# Mutations in an antibody Fv directed at a WGR domain-containing protein

Target, a WGR domain-containing protein: MSLQSTSHDLYVHTYLGYQASIYVLWGASDESPTGMLVEVGKPGGTPRTLRASRQFSSSTEAILEGKVMAEQYVQNQASRA

Starting Fv (heavy chain H: and light chain L:, each numbered sequentially; target residues take no prefix): VH: EVQLVESGGGLVKPGGSLKLSCAASGFTFSDYDMSWVRQTPEKRLEWVAMITDDGDNTYYPDSVKGRFTISRDNAKNTLYLQMSSLRSEDTAMYYCAREESRKGFDYWGQGTLVTVSA VL: DIQMTQSPASQSASLGESVTITCLASQTVLDYLAWYQQKPGKSPQLLIYAADKLADGVPSRFSGSGSGTKFSFKISSLQAEDFVSYYCQQFVSDHFTFGGGTKLEIK

Co-folded model of the target and the binder:
Amino acid sequence: MSLQSTSHDLYVHTYLGYQASIYVLWGASDESPTGMLVEVGKPGGTPRTLRASRQFSSSTEAILEGKVMAEQYVQNQASRA
Amino acid sequence: EVQLVESGGGLVKPGGSLKLSCAASGFTFSDYDMSWVRQTPEKRLEWVAMITDDGDNTYYPDSVKGRFTISRDNAKNTLYLQMSSLRSEDTAMYYCAREESRKGFDYWGQGTLVTVSA
Amino acid sequence: DIQMTQSPASQSASLGESVTITCLASQTVLDYLAWYQQKPGKSPQLLIYAADKLADGVPSRFSGSGSGTKFSFKISSLQAEDFVSYYCQQFVSDHFTFGGGTKLEIK
């Protein structure tokens, strides 16, 4: 199955040395996203999964929220160091 | 070794309340999201609550939202489920489960039985 | 919520045979799909995660496949201890859902 045949979009964000892969998820019959999942971590490490399950108005809105979630997670990790 | 031990189940009448506990050992409890999952007499598995590792966020399905409250005490390595307004359909074995990122529920307790009957 | 439709609900088979169990998701779950085994009187145990990866210590006769909305779980060369119940579960959303389960019975 090619990446183009899946019901999701993938966007990669880098922040303070962390990489966040932001997946925008689509329902079978919806014209707008139904969820978003972020995998965030340092390269070579085990990533952390973050999730939001709601209707987004657009993939742009979902990606922006995913970026905010990832950056908040990374800032919290830095404050614990 | 990872251990999760549930307690607090019992027989309760409809409309009643119970508080379940899950004692965790063998791992750094505060690093893991935790859930309660129940199994009905018909053997259906139903997730009923999740709390993030730091306790800041909780999630519930509509079937229990407003009636069940998940909480954790990371200093005591203990997970809780406060159940209120209990109904007969809440009768189930209640399991404490640890979520491992990218793996799902990698460790489960032995369960504690809740029976809601007149 | 994401509905997980698991089939069959029950299956009879003989020792040494192979069986396949299917889960259909109402929307994409990526590869965030797990399979659990449950022996009578015990809690579920993780067998397969990420749709196709074996959990530690799980025999290679167990396998998983699929992505997106359609997933399969196969047991090759059935052993006596395999005649128990199996469940799929999605964990892509923060509202986790399970399939209805499959009870495997010896002929």
């Amino acid at each position: 199955m090619s990446l183009q045949s899946t019901s999701h979009d993938l966007y990669v964000h880098t922040y303070l040395g962390y990489q966040a892969s932001i997946y925008v998820l689509w329902g079978a019959s919806d014209e707008s996203p139904t969820g978003m999942l972020v995998e965030v971590g340092k390269p070579g490490g085990t990533p952390r999964t973050l999730r939001a399950s709601r209707q987004f108005s657009s993939s742009t809105e979902a990606i922006l929220e995913g970026k905010v979630m990832a950056e908040q997670y990374v800032q919290n990790q830095a404050s614990r160091a | 070794e990872v251990q999760l031990v549930e307690s607090g189940g019992g027989l309760v009448k409809p409309g009643g309340s119970l508080k379940l506990s899950c004692a965790a050992s063998g791992f750094t409890f505060s690093d893991y999201d935790m859930s309660w999952v129940r199994q009905t007499p018909e053997k259906r598995l139903e997730w009923v609550a999740m709390i993030t590792d730091d306790g800041d966020n909780t999630y519930y399905p509509d079937s229990v939202k407003g009636r069940f409250t998940i909480s954790r005490d990371n200093a005591k390595n203990t997970l809780y489920l406060q159940m209120s307004s209990l109904r007969s359909e809440d009768t189930a074995m209640y399991y404490c489960a640890r979520e491992e990122s990218r793996k799902g529920f990698d460790y489960w307790g032995q369960g504690t039985l809740v029976t809601v009957s007149a | 919520d994401i509905q997980m439709t698991q089939s069959p609900a029950s299956q009879s088979a003989s020792l040494g045979e192979s069986v396949t169990i299917t889960c259909l998701a109402s929307q994409t779950v990526l590869d965030y799909l797990a399979w659990y085994q449950q022996k009578p009187g015990k809690s579920p145990q993780l067998l397969i995660y990420a749709a196709d990866k074996l959990a530690d210590g799980v025999p290679s006769r167990f396998s998983g496949s699929g992505s997106g909305t359609k997933f399969s779980f196969k047991i090759s060369s059935l052993q006596a201890e395999d005649f128990v119940s199996y469940y799929c579960q999605q964990f892509v959303s923060d509202h986790f859902t399970f399939g209805g389960g499959t009870k495997l019975e010896i002929k």

All structures and binding outcomes here are computed predictions, not measurements.

## Step 1: H:S101K and L:S93Y

H:S101 hydrogen-bonds to the backbone of target T49, while L:S93 grazes R51 and S53. The calculation strongly disfavors replacing them with lysine and tyrosine, so the starting design remains the parent sequence. No reliable complex is predicted. Either larger side chain could be responsible.

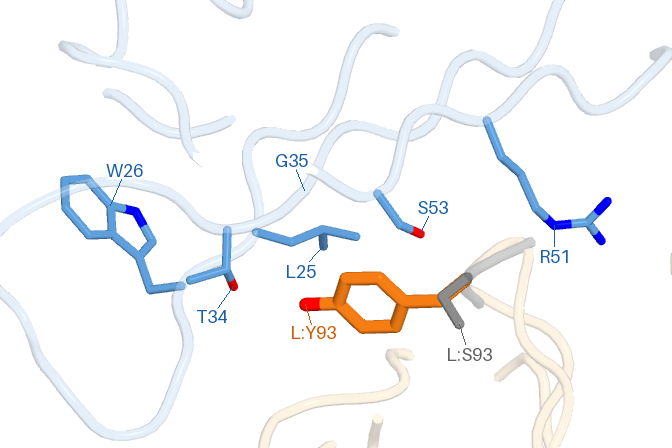
L:S93Y near target L25, R51 and S53, with the old side chain gray, the new one orange and target residues blue. Dashes in these pictures mark polar contacts in a single prediction; the text follows the consensus of the predictions, so the two can differ.

## Step 2: L:L30F and L:S93T

L:L30 rests against target H8, Y23 and L25, and L:S93 lies at the edge of the interface. This pair is disfavored and dropped. L:T93 makes only glancing contact, and L:F30 loses H8. The L:Q27–T34 and L:Y32–T49 hydrogen bonds and L:T28–L25 packing also disappear, suggesting that the ring displaces its loop.

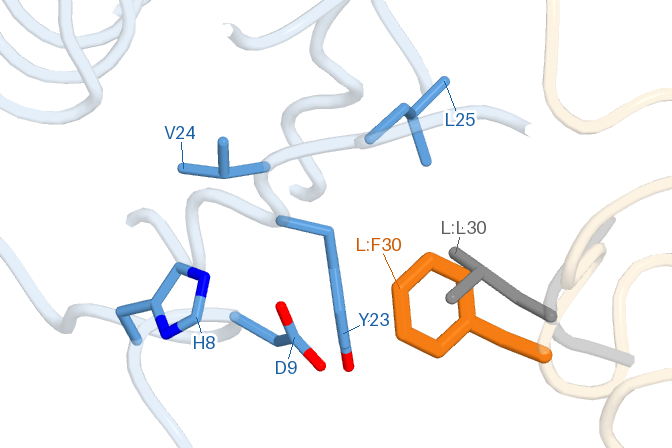
L:L30F beside target H8, Y23 and L25.

## Step 3: L:D52N, L:F91S and L:D94I

L:D52 has no stable target contact, and L:F91 bonds to R51 through its backbone. L:D94 packs against R51 and hydrogen-bonds to S53 through both backbone and side chain. The calculation is indifferent to the combination, and the parent sequence stays. Both backbone bonds survive, and L:N52 remains unengaged. A new L:S93–S53 bond may offset the loss of the aspartate's bond and of the L:T28–L25 and L:F96–R51 packing.

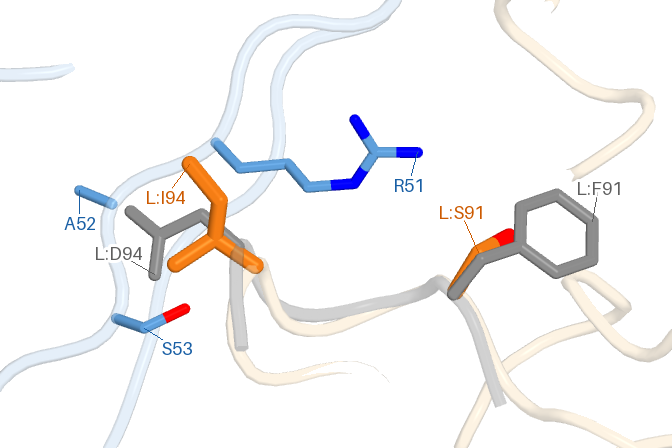
L:D94I and L:F91S with target R51, A52 and S53.

## Step 4: H:R102K and L:V92A

H:R102 forms a salt bridge with target E39, and L:V92 contacts L37. The double mutant is favored by the calculation and becomes the parent sequence. Lysine keeps the bridge, while alanine only brushes L37 and R51. L:L30 now reaches L37, although L:D94 no longer packs against R51. The smaller alanine may let the leucine settle onto the hydrophobic strand surface, but neither mutation is tested alone.

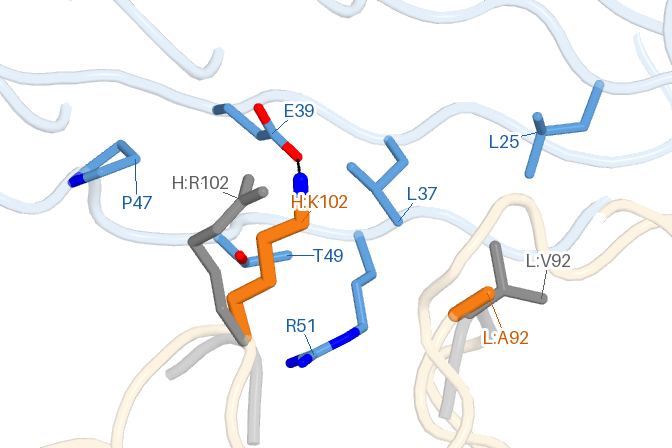
H:R102K and L:V92A near target L37, E39 and R51.

## Step 5: L:T28I, L:L30F and L:F91Y

L:T28 touches target L25, L:L30 spans H8, Y23, L25 and L37, and the L:F91 backbone bonds to R51. The calculation disfavors the set, which is discarded. L:Y91 retains the bond, but L:I28 scarcely reaches L25 and L:F30 loses H8 and L37. L:D94 trades its backbone bond to S53 for packing against R51. As in step 2, a rigid ring seems to fit this patch less well than leucine.

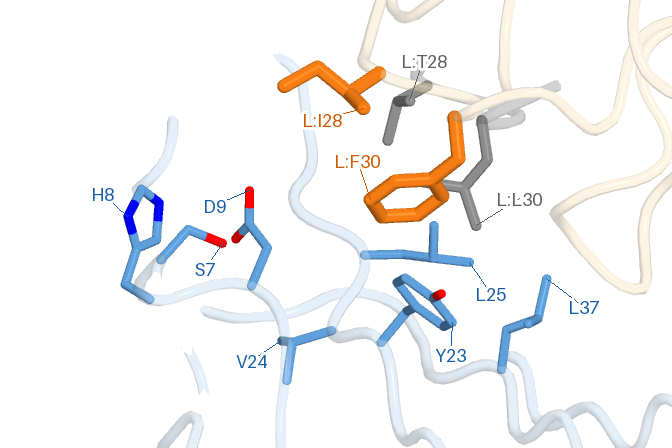
L:L30F and L:T28I facing target S7, H8, Y23, L25 and L37.

## Step 6: L:Y32F

L:Y32 lies against target L37, E39 and T49 and hydrogen-bonds to the latter two. Phenylalanine is strongly disfavored and is not retained. The model finds no dependable binding arrangement. Since only the hydroxyl is removed, its hydrogen bonds probably anchor the interface.

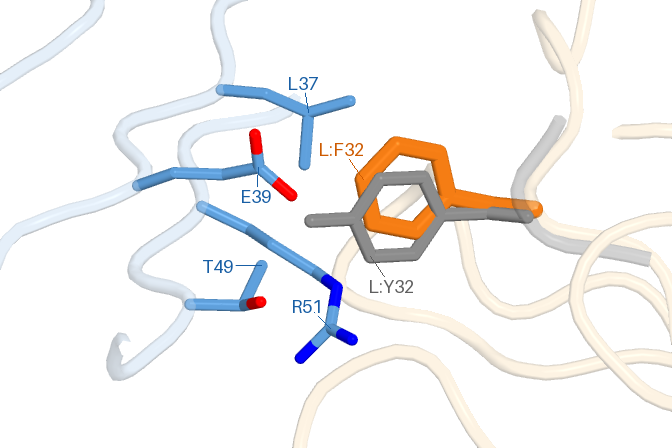
L:Y32F with target L37, E39 and T49.

## Step 7: L:Y32G

Glycine removes the entire side chain that meets target L37, E39 and T49. The calculation weighs heavily against it, and tyrosine stays. The complex cannot be placed with confidence, consistent with losing both ring packing and hydrogen bonds.

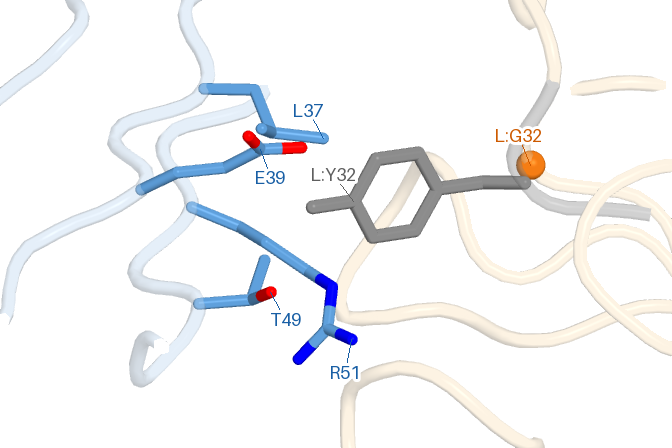
L:Y32G laid onto the parent's pose beside target L37, E39 and T49.

## Step 8: L:Y32K

Lysine puts a positive charge where tyrosine bonds to target E39 and T49. It is disfavored by a wide margin and set aside. No trustworthy pose emerges, so a possible charge pair with E39 apparently cannot substitute for the phenol.

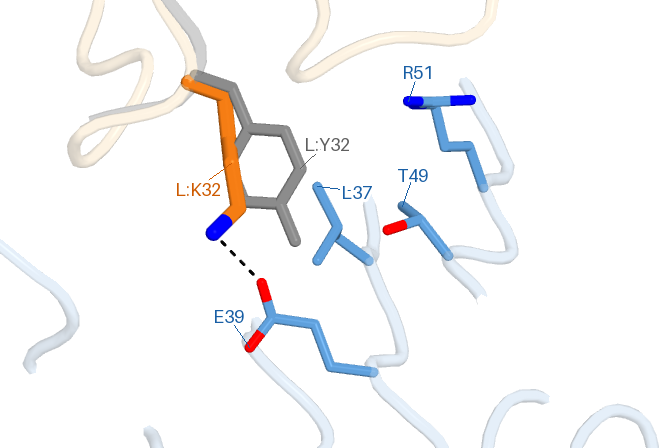
L:Y32K near target L37, E39 and T49.

## Step 9: H:K102R, L:L30S and L:Y32L

H:K102 pairs with target E39, L:L30 covers the patch around L25, and L:Y32 bonds to E39 and T49. The calculation strongly disfavors the trio, leaving the parent sequence intact. The binding geometry becomes uncertain. Losing the tyrosine could suffice, though serine also removes hydrophobic surface.

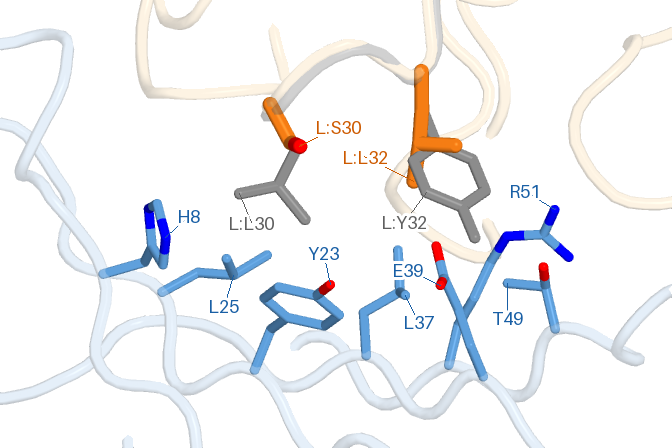
L:L30S and L:Y32L laid onto the parent's pose near target Y23, L25, L37 and E39.

## Step 10: H:S30R and H:E99K

H:S30 skims target R80, and H:E99 forms a salt bridge with R51. These mutations are heavily disfavored and go no further. H:R30 finds no lasting contact, while H:K99 sits close to R51. Turning attraction into repulsion is the likely cause.

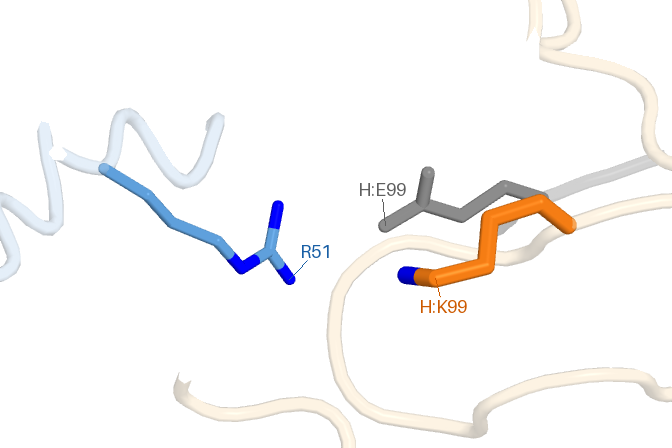
H:E99K next to target R51.

## Step 11: H:D53S, H:S101N and L:Y32R

H:D53 pairs with target R48, H:S101 bonds to the backbone of P47 and T49, and L:Y32 engages L37, E39 and T49. The calculation strongly disfavors this variant, and it is abandoned. No convincing complex results. Tyrosine loss is again a sufficient explanation, so little can be inferred about the heavy-chain mutations.

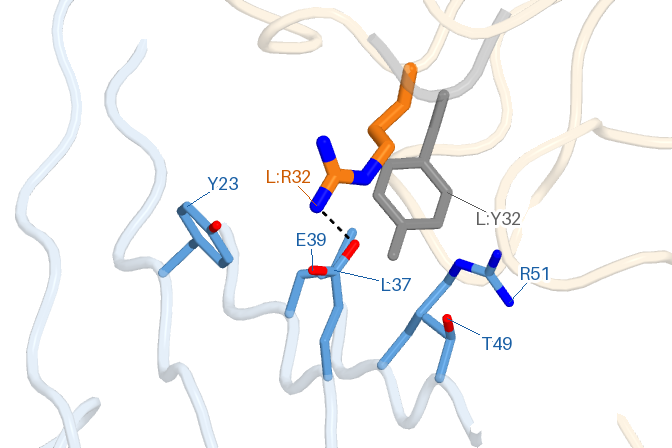
L:Y32R beside target L37, E39 and T49.

## Step 12: H:S101F, L:F91V and L:D94N

H:S101 bonds to the target backbone at P47 and T49, L:F91 to R51, and L:D94 to S53. The result is neither favored nor disfavored, so the parent sequence stands. H:F101 exchanges hydrogen bonds for packing against E39, T46, P47 and R48, which may roughly compensate. L:V91 and L:N94 keep their backbone bonds, L:N94 also packs against R51 and bonds to its backbone, and L:S93 bonds to S53.

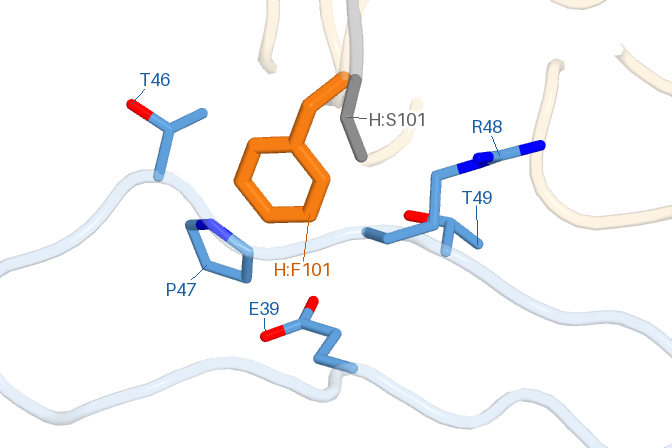
H:S101F against target E39, T46, P47 and R48.

## Step 13: H:D53N and L:D94Y

H:D53 makes a salt bridge with target R48, and L:D94 packs against and bonds to S53. The calculation shows no real preference, and the pair is not adopted. H:N53 still hydrogen-bonds to R48. L:Y94 lies against R51 and S53 with its backbone bond intact, and L:S93 gains a bond to S53. Neither charge appears essential.

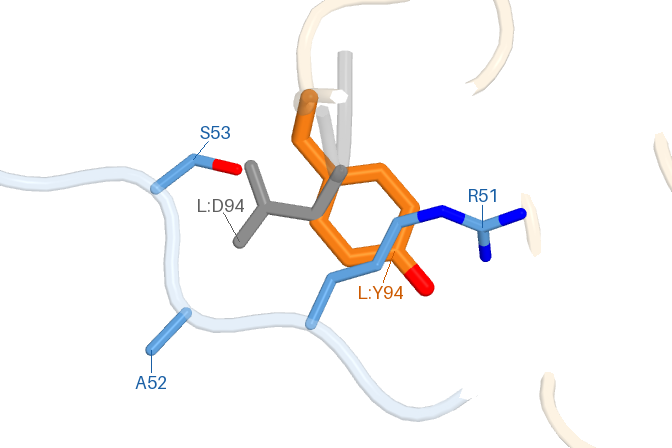
L:D94Y with target R51, A52 and S53.

## Step 14: L:Y32M

Methionine places a flexible, nonpolar chain where tyrosine contacts target L37, E39 and T49. Strongly disfavored by the calculation, it is discarded. The pose is unreliable, suggesting again that hydrophobic bulk without the hydroxyl is insufficient.

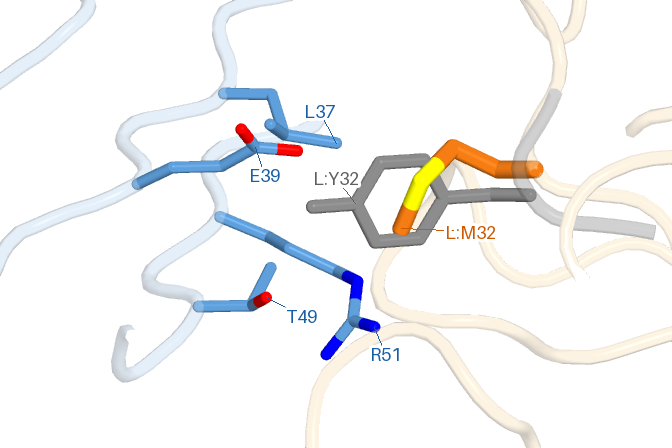
L:Y32M near target L37, E39 and T49.

## Step 15: H:E99W and L:T28W

H:E99 pairs with target R51, and L:T28 rests on L25. The calculation strongly disfavors the two tryptophans, and neither is kept. No credible arrangement is predicted. Loss of the R51 bridge would agree with step 10, but crowding at either site may contribute.

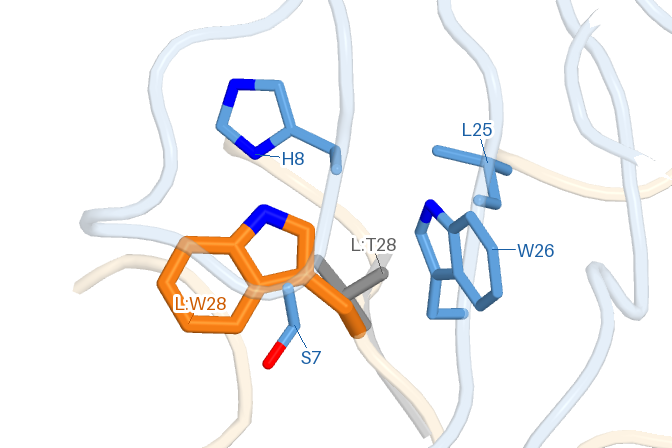
L:T28W beside target S7, H8, L25 and W26.

## Step 16: L:F91S

L:F91 hydrogen-bonds to target R51 through its backbone. Serine is favored, and this variant becomes the parent sequence. The bond persists, and H:D53 gains a salt bridge with R80. Removing the ring may let the Fv shift slightly, but the local contacts do not explain the gain.

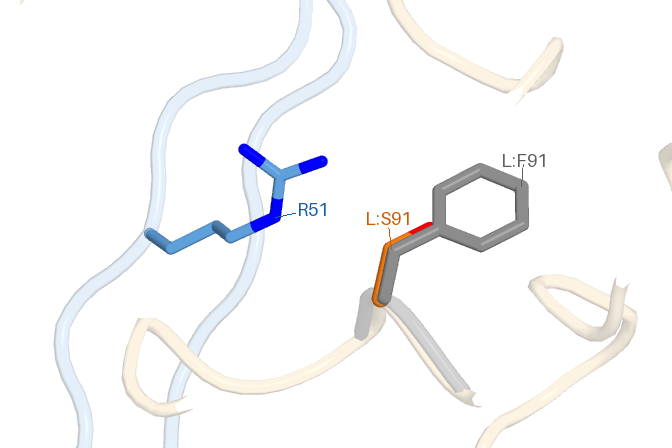
L:F91S next to target R51.

## Step 17: H:D33E, L:D94I and L:H95P

H:D33 forms a salt bridge with target R48, L:D94 packs against and bonds to S53, and L:H95 has no persistent contact. The calculation favors the combination, which is carried forward. The longer H:E33 keeps the bridge and adds packing against R48. L:I94 gives up side-chain hydrogen bonding but packs against R51 and retains its backbone bond to S53. L:P95 stays off the target and may stiffen the loop. Their individual contributions are unresolved.

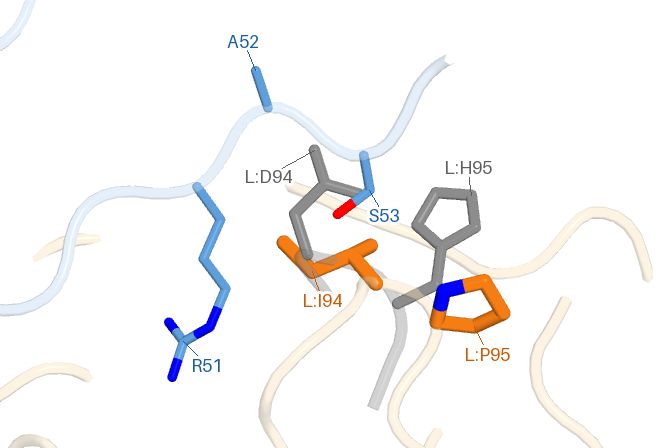
L:D94I and L:H95P near target R51, A52 and S53.

## Final design and target preferences

The best design carries H:D33E, H:R102K, L:F91S, L:V92A, L:D94I and L:H95P. The calculation strongly favors it over the start and predicts its interface with confidence.

Final sequence: VH: EVQLVESGGGLVKPGGSLKLSCAASGFTFSDYEMSWVRQTPEKRLEWVAMITDDGDNTYYPDSVKGRFTISRDNAKNTLYLQMSSLRSEDTAMYYCAREESKKGFDYWGQGTLVTVSA VL: DIQMTQSPASQSASLGESVTITCLASQTVLDYLAWYQQKPGKSPQLLIYAADKLADGVPSRFSGSGSGTKFSFKISSLQAEDFVSYYCQQSASIPFTFGGGTKLEIK

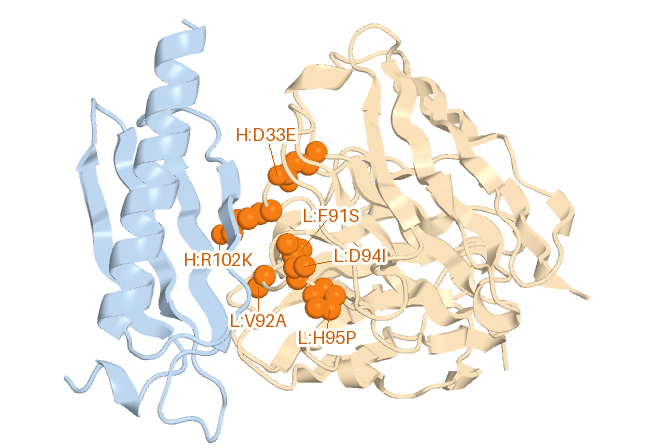
The final complex, with the target pale blue, the binder pale orange and side chains that differ from the start as orange spheres.

Most clearly, the predictions favor tyrosine at L:32, its ring against target L37 and its hydroxyl bonding to E39 and T49. They also favor complementary charges: acids at H:33, H:53, H:54 and H:99 face R48, R80 and R51, and lysine at H:102 faces E39. Of these, H:53 appears to tolerate a neutral amide.

The patch formed by target H8, Y23, L25 and L37 is predicted to suit leucine at L:30, flanked by threonine at L:28. Small residues at L:91 and L:92 accompany better outcomes. L:91 and L:94 hold R51 and S53 through backbone bonds and accept varied side chains, with L:I94 and L:F96 packing against R51.

The predictions argue against any tested replacement of L:Y32 and, from combined mutations only, against phenylalanine at L:30 or losing the acid at H:99.